The target is an anti-sigma factor antagonist from Gammaproteobacteria.

Target sequence: MTIKHQGAVAIIEPQRKRIDASFAIKFREDVVALVEQGQKKLVLNMTNVEFIDSSGLGAVVSIMKVIGGNQNLTLCYVKDSVLAVFKLTRMDKIFIILPNEEEAVARLQP

Starting nanobody, numbered sequentially along its chain: QVQLVESGGGSVQPGGSLRLSCVVSGYTFGVRGVGWFRQVPGKGLEWVSGISFSRGSTYYADSVKGRFTISQDNAKNTVYLQMNSLKPEDTAMYYCAAVKKRPGSDAYDFYWGKGTQVTVSS

Predicted structure:
């Protein structure tokens, strides 16, 4: 994954088409390392992600818990295929999903 | 609780160096790492660098990569930020924050120092 910063916000972009069991553990652990380094406000830029399964959803839910709630986590560029999975599982009701990175970052600013 | 004291700030000319110290004390069980932040008056807080104790990993904001180095001395419960090739843009109040895992939860709490001023000017 690639990581960039805007102030106190870390913008994380997975470099994978799939967030599934083969990636989910590493993804979560890499984010926990960022949190331990003092990064509390996260944007997940999903621009490369075309598929997510139950393991991938579990990883994103775990990240939201680690970061302390949905007020510290936004998602952007969520493709229709992934959004459909979020809606089917009702995760669209707990995650803050915005159309682009600029809005996702702005939502986390004081 | 966890207490943090920053020191080592001061005034330097562009191109100079400073080393900041962050002494972590008090009830430190569960502290997993330390982050350095900076703030210019009237501007938002900026994350600068961080270290994870348990993972041994460090990371840097792009604006300071190659110029700043974060390190720790476990024997002294101290985290350092070595700042080289300082620029006027690095002028800010610098804070360290301890990142402590909340018992019985996946969440983390942050504990802050009072800050140390760094001024880079001719």
């Amino acid at each position: 994954m690639t990581i960039k910063h805007q102030g106190a916000v870390a913008i994380i972009e997975p470099q994978r088409k799939r967030i599934d069991a083969s990636f989910a553990i590493k993804f979560r652990e890499d984010v926990v390392a960022l949190v331990e380094q003092g990064q509390k406000k996260l944007v997940l830029n999903m621009t490369n992600v075309e598929f997510i399964d139950s393991s991938g959803l579990g990883a994103v839910v775990s990240i939201m818990k680690v970061i302390g709630g949905n007020q510290n986590l936004t998602l952007c560029y969520v493709k229709d295929s992934v959004l459909a999975v979020f809606k089917l599982t009702r995760m669209d009701k707990i995650f803050i999903i915005l159309p682009n990175e600029e809005e996702a970052v702005a939502r986390l600013q004081p | 609780q966890v207490q943090l004291v920053e020191s080592g700030g001061g005034s330097v000319q562009p191109g100079g160096s400073l080393r900041l110290s962050c002494v972590v004390s008090g009830y430190t069980f569960g502290v997993r790492g330390v982050g350095w932040f900076r703030q210019v008056p009237g501007k938002g807080l900026e994350w600068v660098s961080g270290i994870s104790f348990s993972r041994g990993s460090t990371y840097y904001a792009d604006s300071v990569k190659g110029r700043f180095t974060i390190s720790q001395d476990n024997a002294k419960n101290t985290v350092y930020l070595q700042m080289n090739s300082l620029k006027p843009e690095d002028t800010a109040m610098y804070y360290c924050a301890a990142v402590k895992k909340r018992p019985g939860s996946d969440a983390y709490d942050f504990y802050w120092g009072k800050g140390t001023q760094v001024t880079v000017s001719s």

All structures and binding outcomes here are computed predictions, not measurements.

The first design changes the binder's alanine 107 to tyrosine in CDR3, where the alanine only grazes the target's Lys65 and Val66. Introducing this edit sharply lowers predicted affinity, so the starting nanobody remains the baseline, the design to beat. Tyr107 rests against the target's Lys65 and Gly68, but contacts shift elsewhere: some packing is gained, while the binder's Ser57 loses its hydrogen bond to the target's Gln37. The bulky ring may be nudging the whole binder out of position.

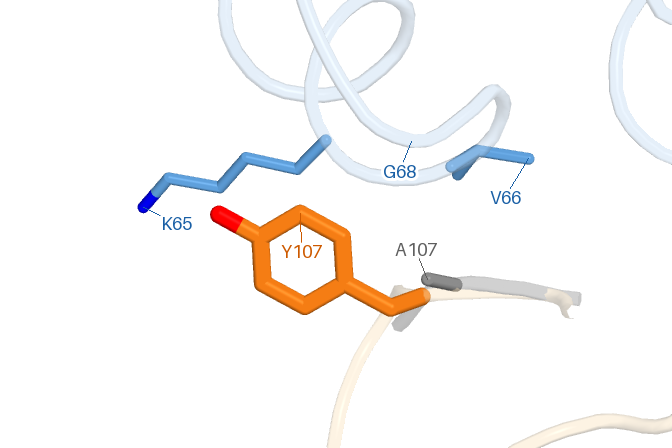
Alanine 107 to tyrosine, with the old side chain in gray, the new one in orange and the target's Lys65, Val66 and Gly68 in blue. Each close-up shows one of several predicted models, with close polar atoms joined by dashes; some don't hold up in repeat predictions, and the text doesn't count them.

The next design makes two CDR2 edits, glycine 50 to glutamate and tyrosine 59 to asparagine. Gly50 brushes the target's Gln37, and Tyr59 lies against its Ile3 and His5. In this variant, the binder's predicted hold on the target is much weaker. No reliable pose emerges, so new contacts cannot be read. A charged side chain may not fit in the glycine's place, but the two edits cannot be judged separately.

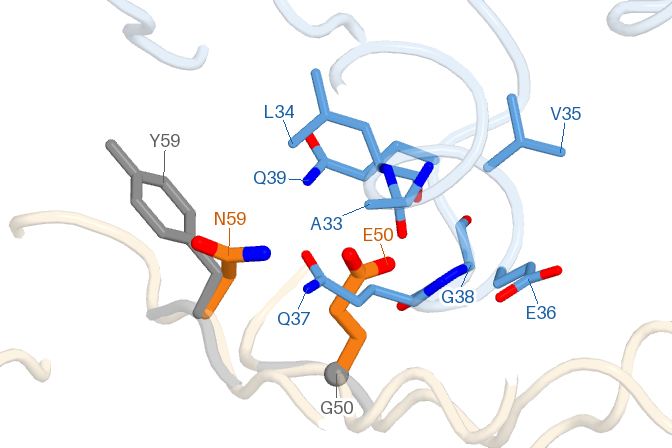
Tyrosine 59 to asparagine and glycine 50 to glutamate, overlaid on the baseline pose beside target residues Ala33 through Gln39.

Glycine 33 to alanine in CDR1 comes with serine 57 to lysine in CDR2. The glycine lightly touches the target's Glu36, and the serine hydrogen-bonds to its Gln37. Against the target, this variant is predicted to perform far worse than the baseline. Its placement is uncertain. Both edits add bulk, so crowding at either site is plausible.

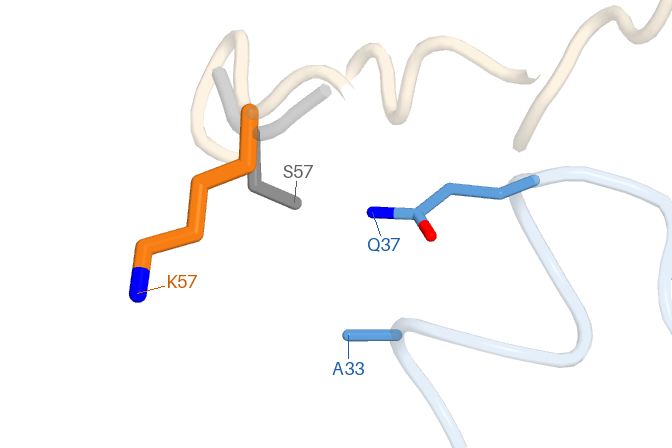
Serine 57 to lysine, overlaid on the baseline pose near the target's Ala33 and Gln37.

Another design changes only serine 57 to threonine, at the same contact with the target's Gln37. The predicted outcome, compared with the baseline, is a loss. Thr57 keeps the hydrogen bond and adds another to Gln37 through its backbone, so the contacts do not explain the result. The extra methyl group may be awkward to accommodate.

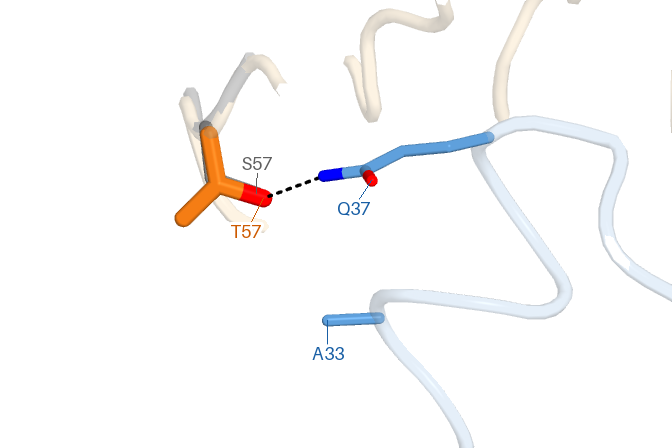
Serine 57 to threonine, with the target's Ala33 and Gln37.

In CDR3, valine 99 to lysine is paired with tyrosine 108 to phenylalanine. Val99 leans on the target's Glu36, while Tyr108 lies against Val35, Glu36 and Val66 and hydrogen-bonds to that glutamate. Introducing the pair greatly lowers predicted affinity and leaves no dependable pose. Lysine might seem a natural partner for Glu36, but burying a charge is costly unless the geometry suits it, and phenylalanine lacks the tyrosine's hydroxyl. Either edit could be responsible.

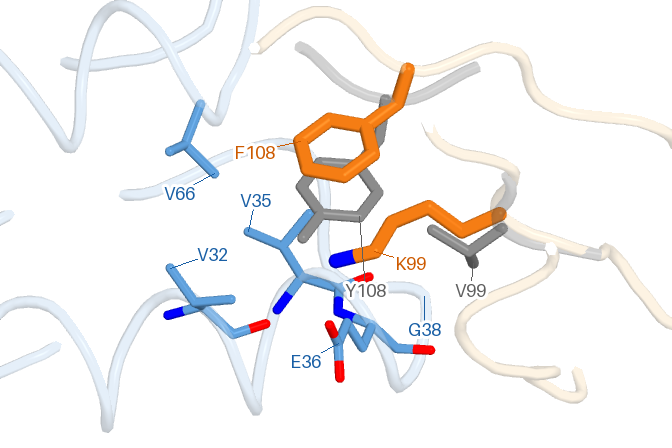
Tyrosine 108 to phenylalanine and valine 99 to lysine, overlaid on the baseline pose near the target's Val35, Glu36 and Val66.

Serine 52 to valine replaces a CDR2 residue that hydrogen-bonds to the target's Glu36. In this variant, the modelled hold on the target is weaker. Val52 packs against Glu36 and Gln37, but its side chain cannot form a hydrogen bond. Although packing is gained elsewhere, the binder's Ser54 also loses its bond to Glu36, and its Arg55 loses contact with the target's Glu29 and Val32. Ser52 seems to support a polar network that nonpolar contact cannot replace.

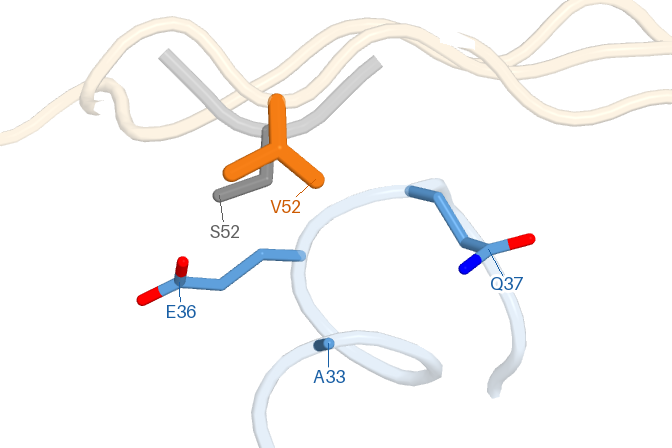
Serine 52 to valine, with the target's Ala33, Glu36 and Gln37.

The next edits are arginine 32 to lysine in CDR1 and arginine 55 to asparagine in CDR2. Arg32 rests on the target's Glu36, while Arg55 forms salt bridges with its Glu29 and Glu36 and lies across Val32 and Ala33. This variant is predicted to perform worse than the baseline. Lys32 still meets Glu36, but the short, neutral Asn55 only grazes Ala33. The lost salt bridges are a plausible cost, though the lysine may also contribute.

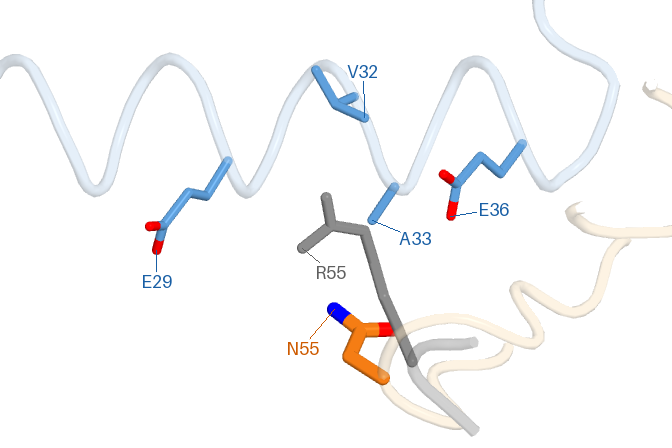
Arginine 55 to asparagine, with the target's Glu29, Val32, Ala33 and Glu36.

Arginine 32 to lysine is then made alone, at the same contact with the target's Glu36. Relative to the baseline, the computed outcome is a loss. Lys32 keeps the packing, but the binder's Tyr108 no longer hydrogen-bonds to Glu36. Positive charge alone seems insufficient, and arginine's broad, flat end may help organize the groups around the glutamate. The previous loss therefore cannot simply be assigned to position 55.

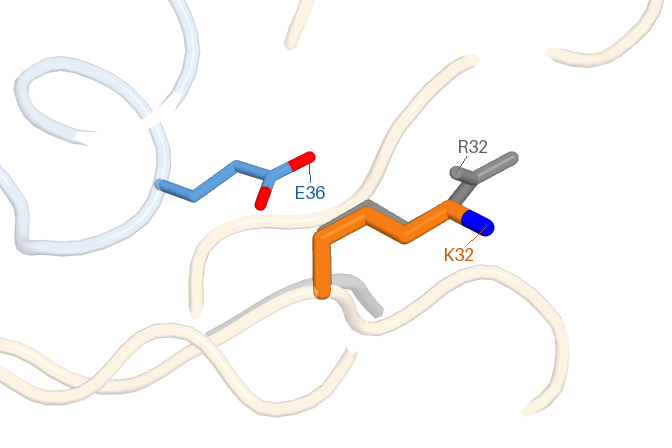
Arginine 32 to lysine, with the target's Glu36.

Arginine 55 to glycine is combined with valine 99 to tyrosine. Both original residues contact the target's Glu36, and the arginine also pairs with its Glu29. Introducing these edits lowers expected affinity by a wide margin, and the binder cannot be placed with confidence. Removing the salt bridges, loosening CDR2 and forcing a ring into the valine's space are all possible causes.

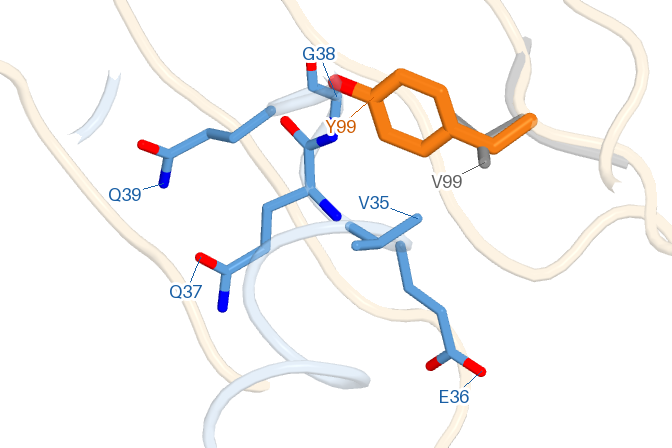
Valine 99 to tyrosine, overlaid on the baseline pose beside target residues Val35 through Gln39.

Serine 52 to asparagine puts an amide in place of the binder hydroxyl that bonds to the target's Glu36. In this variant, the predicted hold is far weaker, with no trustworthy pose. Asparagine can donate hydrogen bonds, so polarity does not appear to be enough. Taken with the valine result, this suggests that the position needs both serine's small size and its hydroxyl.

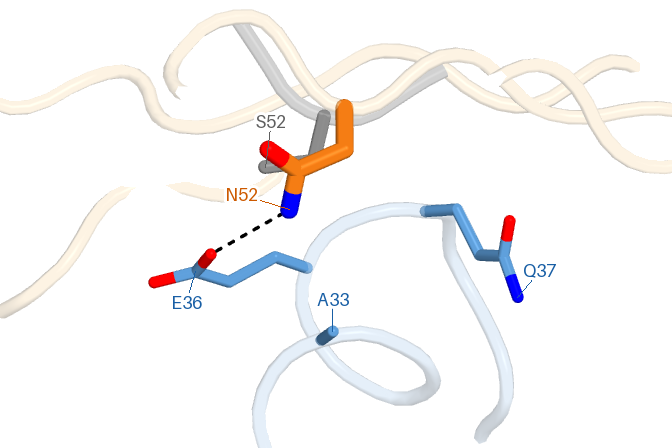
Serine 52 to asparagine, with the target's Ala33, Glu36 and Gln37.

Glycine 35 to leucine alters a CDR1 residue in faint contact with the target's Gln37 and Gly38. The variant performs far worse than the baseline in the prediction, and its bound arrangement is unresolved. Light contact at a glycine need not mean there is space to fill: leucine probably crowds the target or neighboring binder residues.

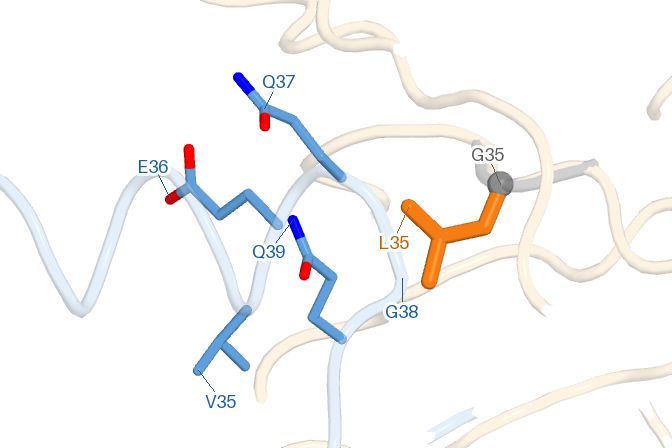
Glycine 35 to leucine, overlaid on the baseline pose beside target residues Val35 through Gln39.

Threonine 58 to valine in CDR2 accompanies valine 99 to leucine in CDR3. Thr58 just reaches the target's Gln37, and Val99 sits against its Glu36. The predicted outcome against the baseline is a large loss, without a credible pose. Every replacement of Val99 has fared badly, which hints at a tight fit, but each has come with a second edit.

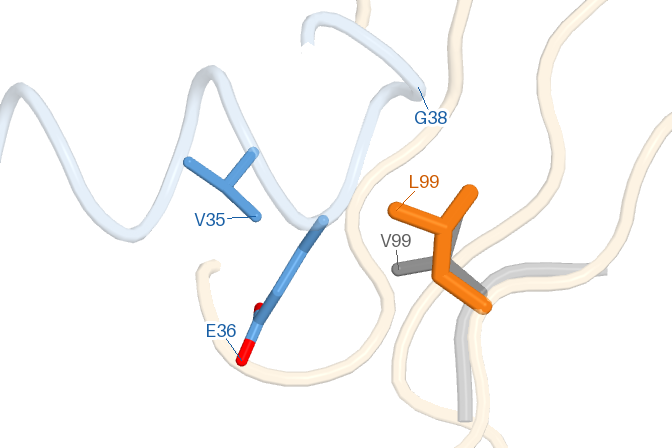
Valine 99 to leucine, overlaid on the baseline pose near the target's Val35, Glu36 and Gly38.

The next design changes threonine 58 to isoleucine, at that same glancing contact with the target's Gln37. Introducing this edit raises predicted affinity, and the design becomes the baseline. Ile58 still hardly touches Gln37, and the binder's Asp106 eases away from the target's Val66, so the contacts do not account for the gain. Isoleucine may help by steadying the binder's own structure. Its success also makes Leu99 the likelier source of trouble in the preceding pair.

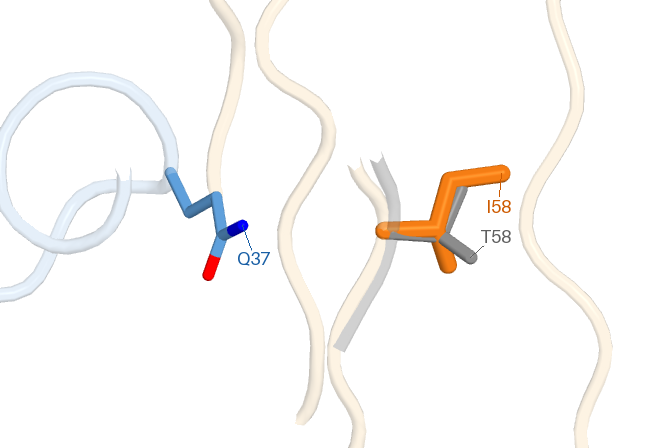
Threonine 58 to isoleucine, with the target's Gln37.

With Ile58 in place, serine 57 to leucine replaces a hydrogen-bond partner of the target's Gln37. In this variant, the binder's computed hold is much weaker. Leu57 bonds to Gln37 only through its backbone. Since threonine keeps a hydroxyl and loses less, the position seems to favor a side chain that is both very small and able to hydrogen-bond.

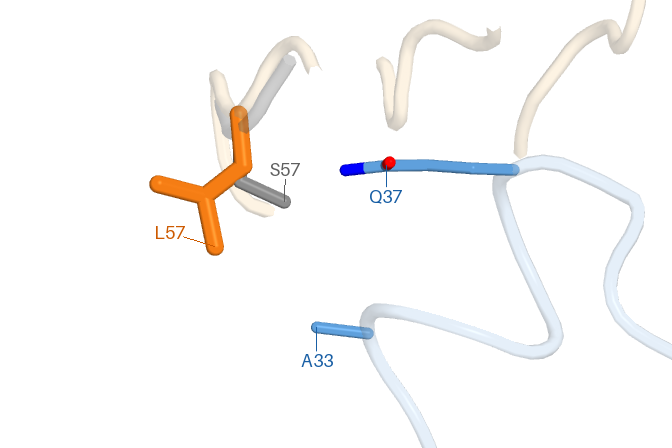
Serine 57 to leucine, with the target's Ala33 and Gln37.

Two CDR3 edits follow, aspartate 106 to glutamate and phenylalanine 110 to glutamate. Asp106 now only skims the target's Lys65 and Val66, while Phe110 rests on its Gly38 and Lys40. This variant is predicted to perform better than the baseline, and both edits are carried forward. The longer Glu106 hydrogen-bonds to the target's Ser62 and lies against Lys65, while Glu110 keeps the packing with Lys40 but not Gly38. Extra reach and added negative charge near a lysine could each help, although no salt bridge appears and neither edit is tested alone.

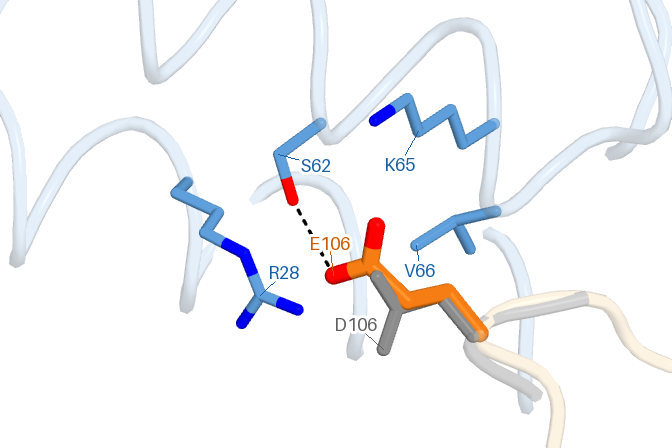
Aspartate 106 to glutamate, with the target's Arg28, Ser62, Lys65 and Val66.

Tyrosine 59 to serine removes the CDR2 ring that lies against the target's Ile3 and His5. Compared with the baseline, the predicted outcome is a gain, and the edit is kept. Ser59 gives up that packing and hydrogen-bonds to the target's Gln37. A short hydroxyl side chain placed beside the glutamine's amide appears to be worth more here than the aromatic contact.

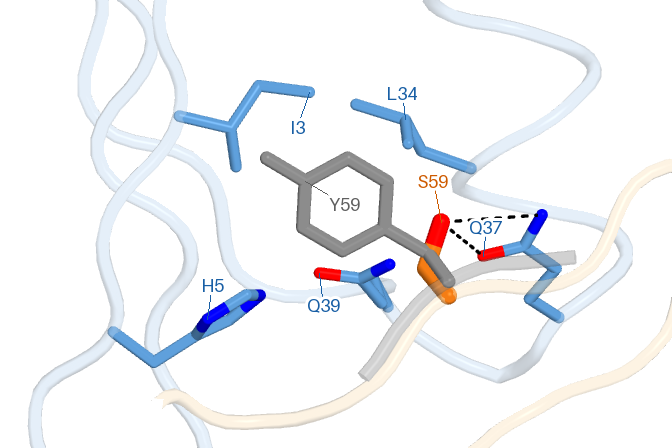
Tyrosine 59 to serine, with the target's Ile3, His5, Leu34, Gln37 and Gln39.

On this baseline, glycine 33 to serine adds a small side chain where CDR1 brushes the target's Glu36. Introducing it steeply lowers predicted affinity, and no convincing complex results. The position may have no room for a side chain, or may need a backbone shape that favors glycine. Either reading fits the earlier design containing Ala33.

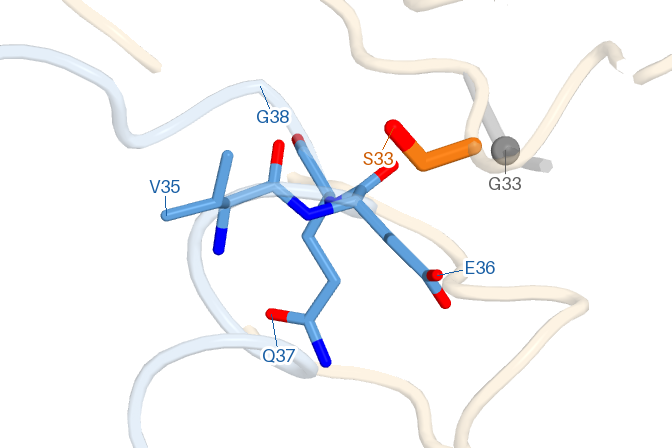
Glycine 33 to serine, overlaid on the baseline pose beside target residues Val35 through Gly38.

Glycine 50 to leucine changes a CDR2 residue that lightly meets the target's Gln37. Against the target, this variant is expected to perform far worse than the baseline, and its pose is unreliable. Designs with either a charged or a nonpolar side chain here have fared badly, which points to lack of space as a shared problem.

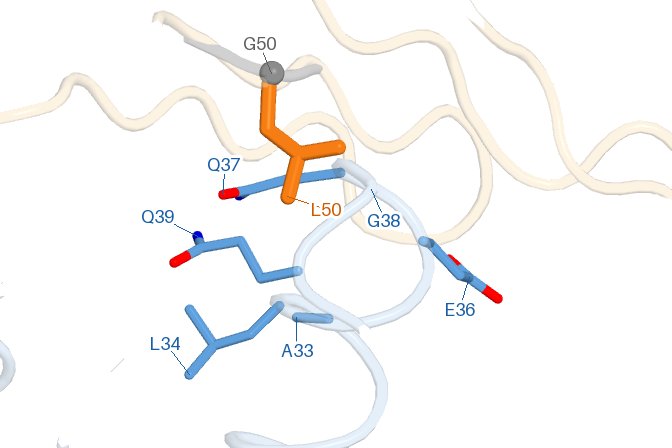
Glycine 50 to leucine, overlaid on the baseline pose near the target's Glu36, Gln37, Gly38 and Gln39.

The best design overall carries threonine 58 to isoleucine, tyrosine 59 to serine, aspartate 106 to glutamate and phenylalanine 110 to glutamate. It is predicted to bind far better than the starting nanobody, and its interface is modelled with confidence.

Final sequence: QVQLVESGGGSVQPGGSLRLSCVVSGYTFGVRGVGWFRQVPGKGLEWVSGISFSRGSISYADSVKGRFTISQDNAKNTVYLQMNSLKPEDTAMYYCAAVKKRPGSEAYDEYWGKGTQVTVSS

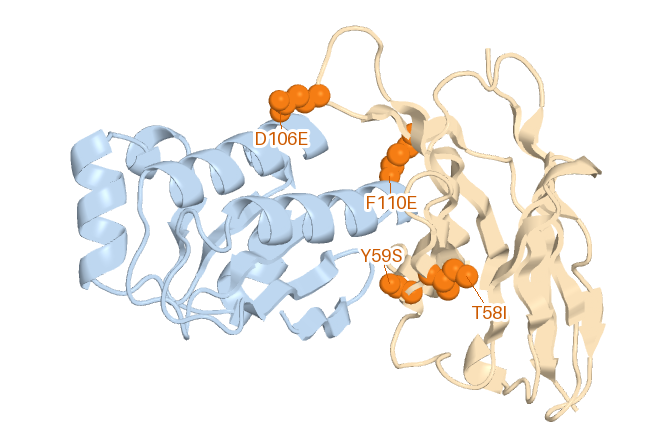
The final complex, with the target in pale blue, the binder in pale orange and the side chains that differ from the start as orange spheres.

The predictions favor a binder built around the target's helical residues Glu36 and Gln37. In the final model, Glu36 takes salt bridges from the binder's Arg32 and Arg55, hydrogen bonds from Ser52, Ser54 and Tyr108, and packing from Val99. Gln37 is best served by small hydroxyl side chains at binder positions 57 and 59, with isoleucine preferred to threonine between them. The framework's Leu45 and Trp47 add backbone hydrogen bonds to the target's Ala8 and Gly7, though no edit tests their importance. In CDR3, glutamates at 106 and 110 are favored as a pair, reaching the target's Ser62 and Lys40.

The predictions disfavor side chains at the binder's Gly33, Gly35 and Gly50, larger replacements for Ser52 or Ser57, lysine at 32 and a bulky ring at 107. Keeping Arg55, Val99 and Tyr108 also looks prudent, although that evidence comes only from paired edits. Near this helix, the modelled interface rewards well-placed polar groups and leaves little room for added bulk.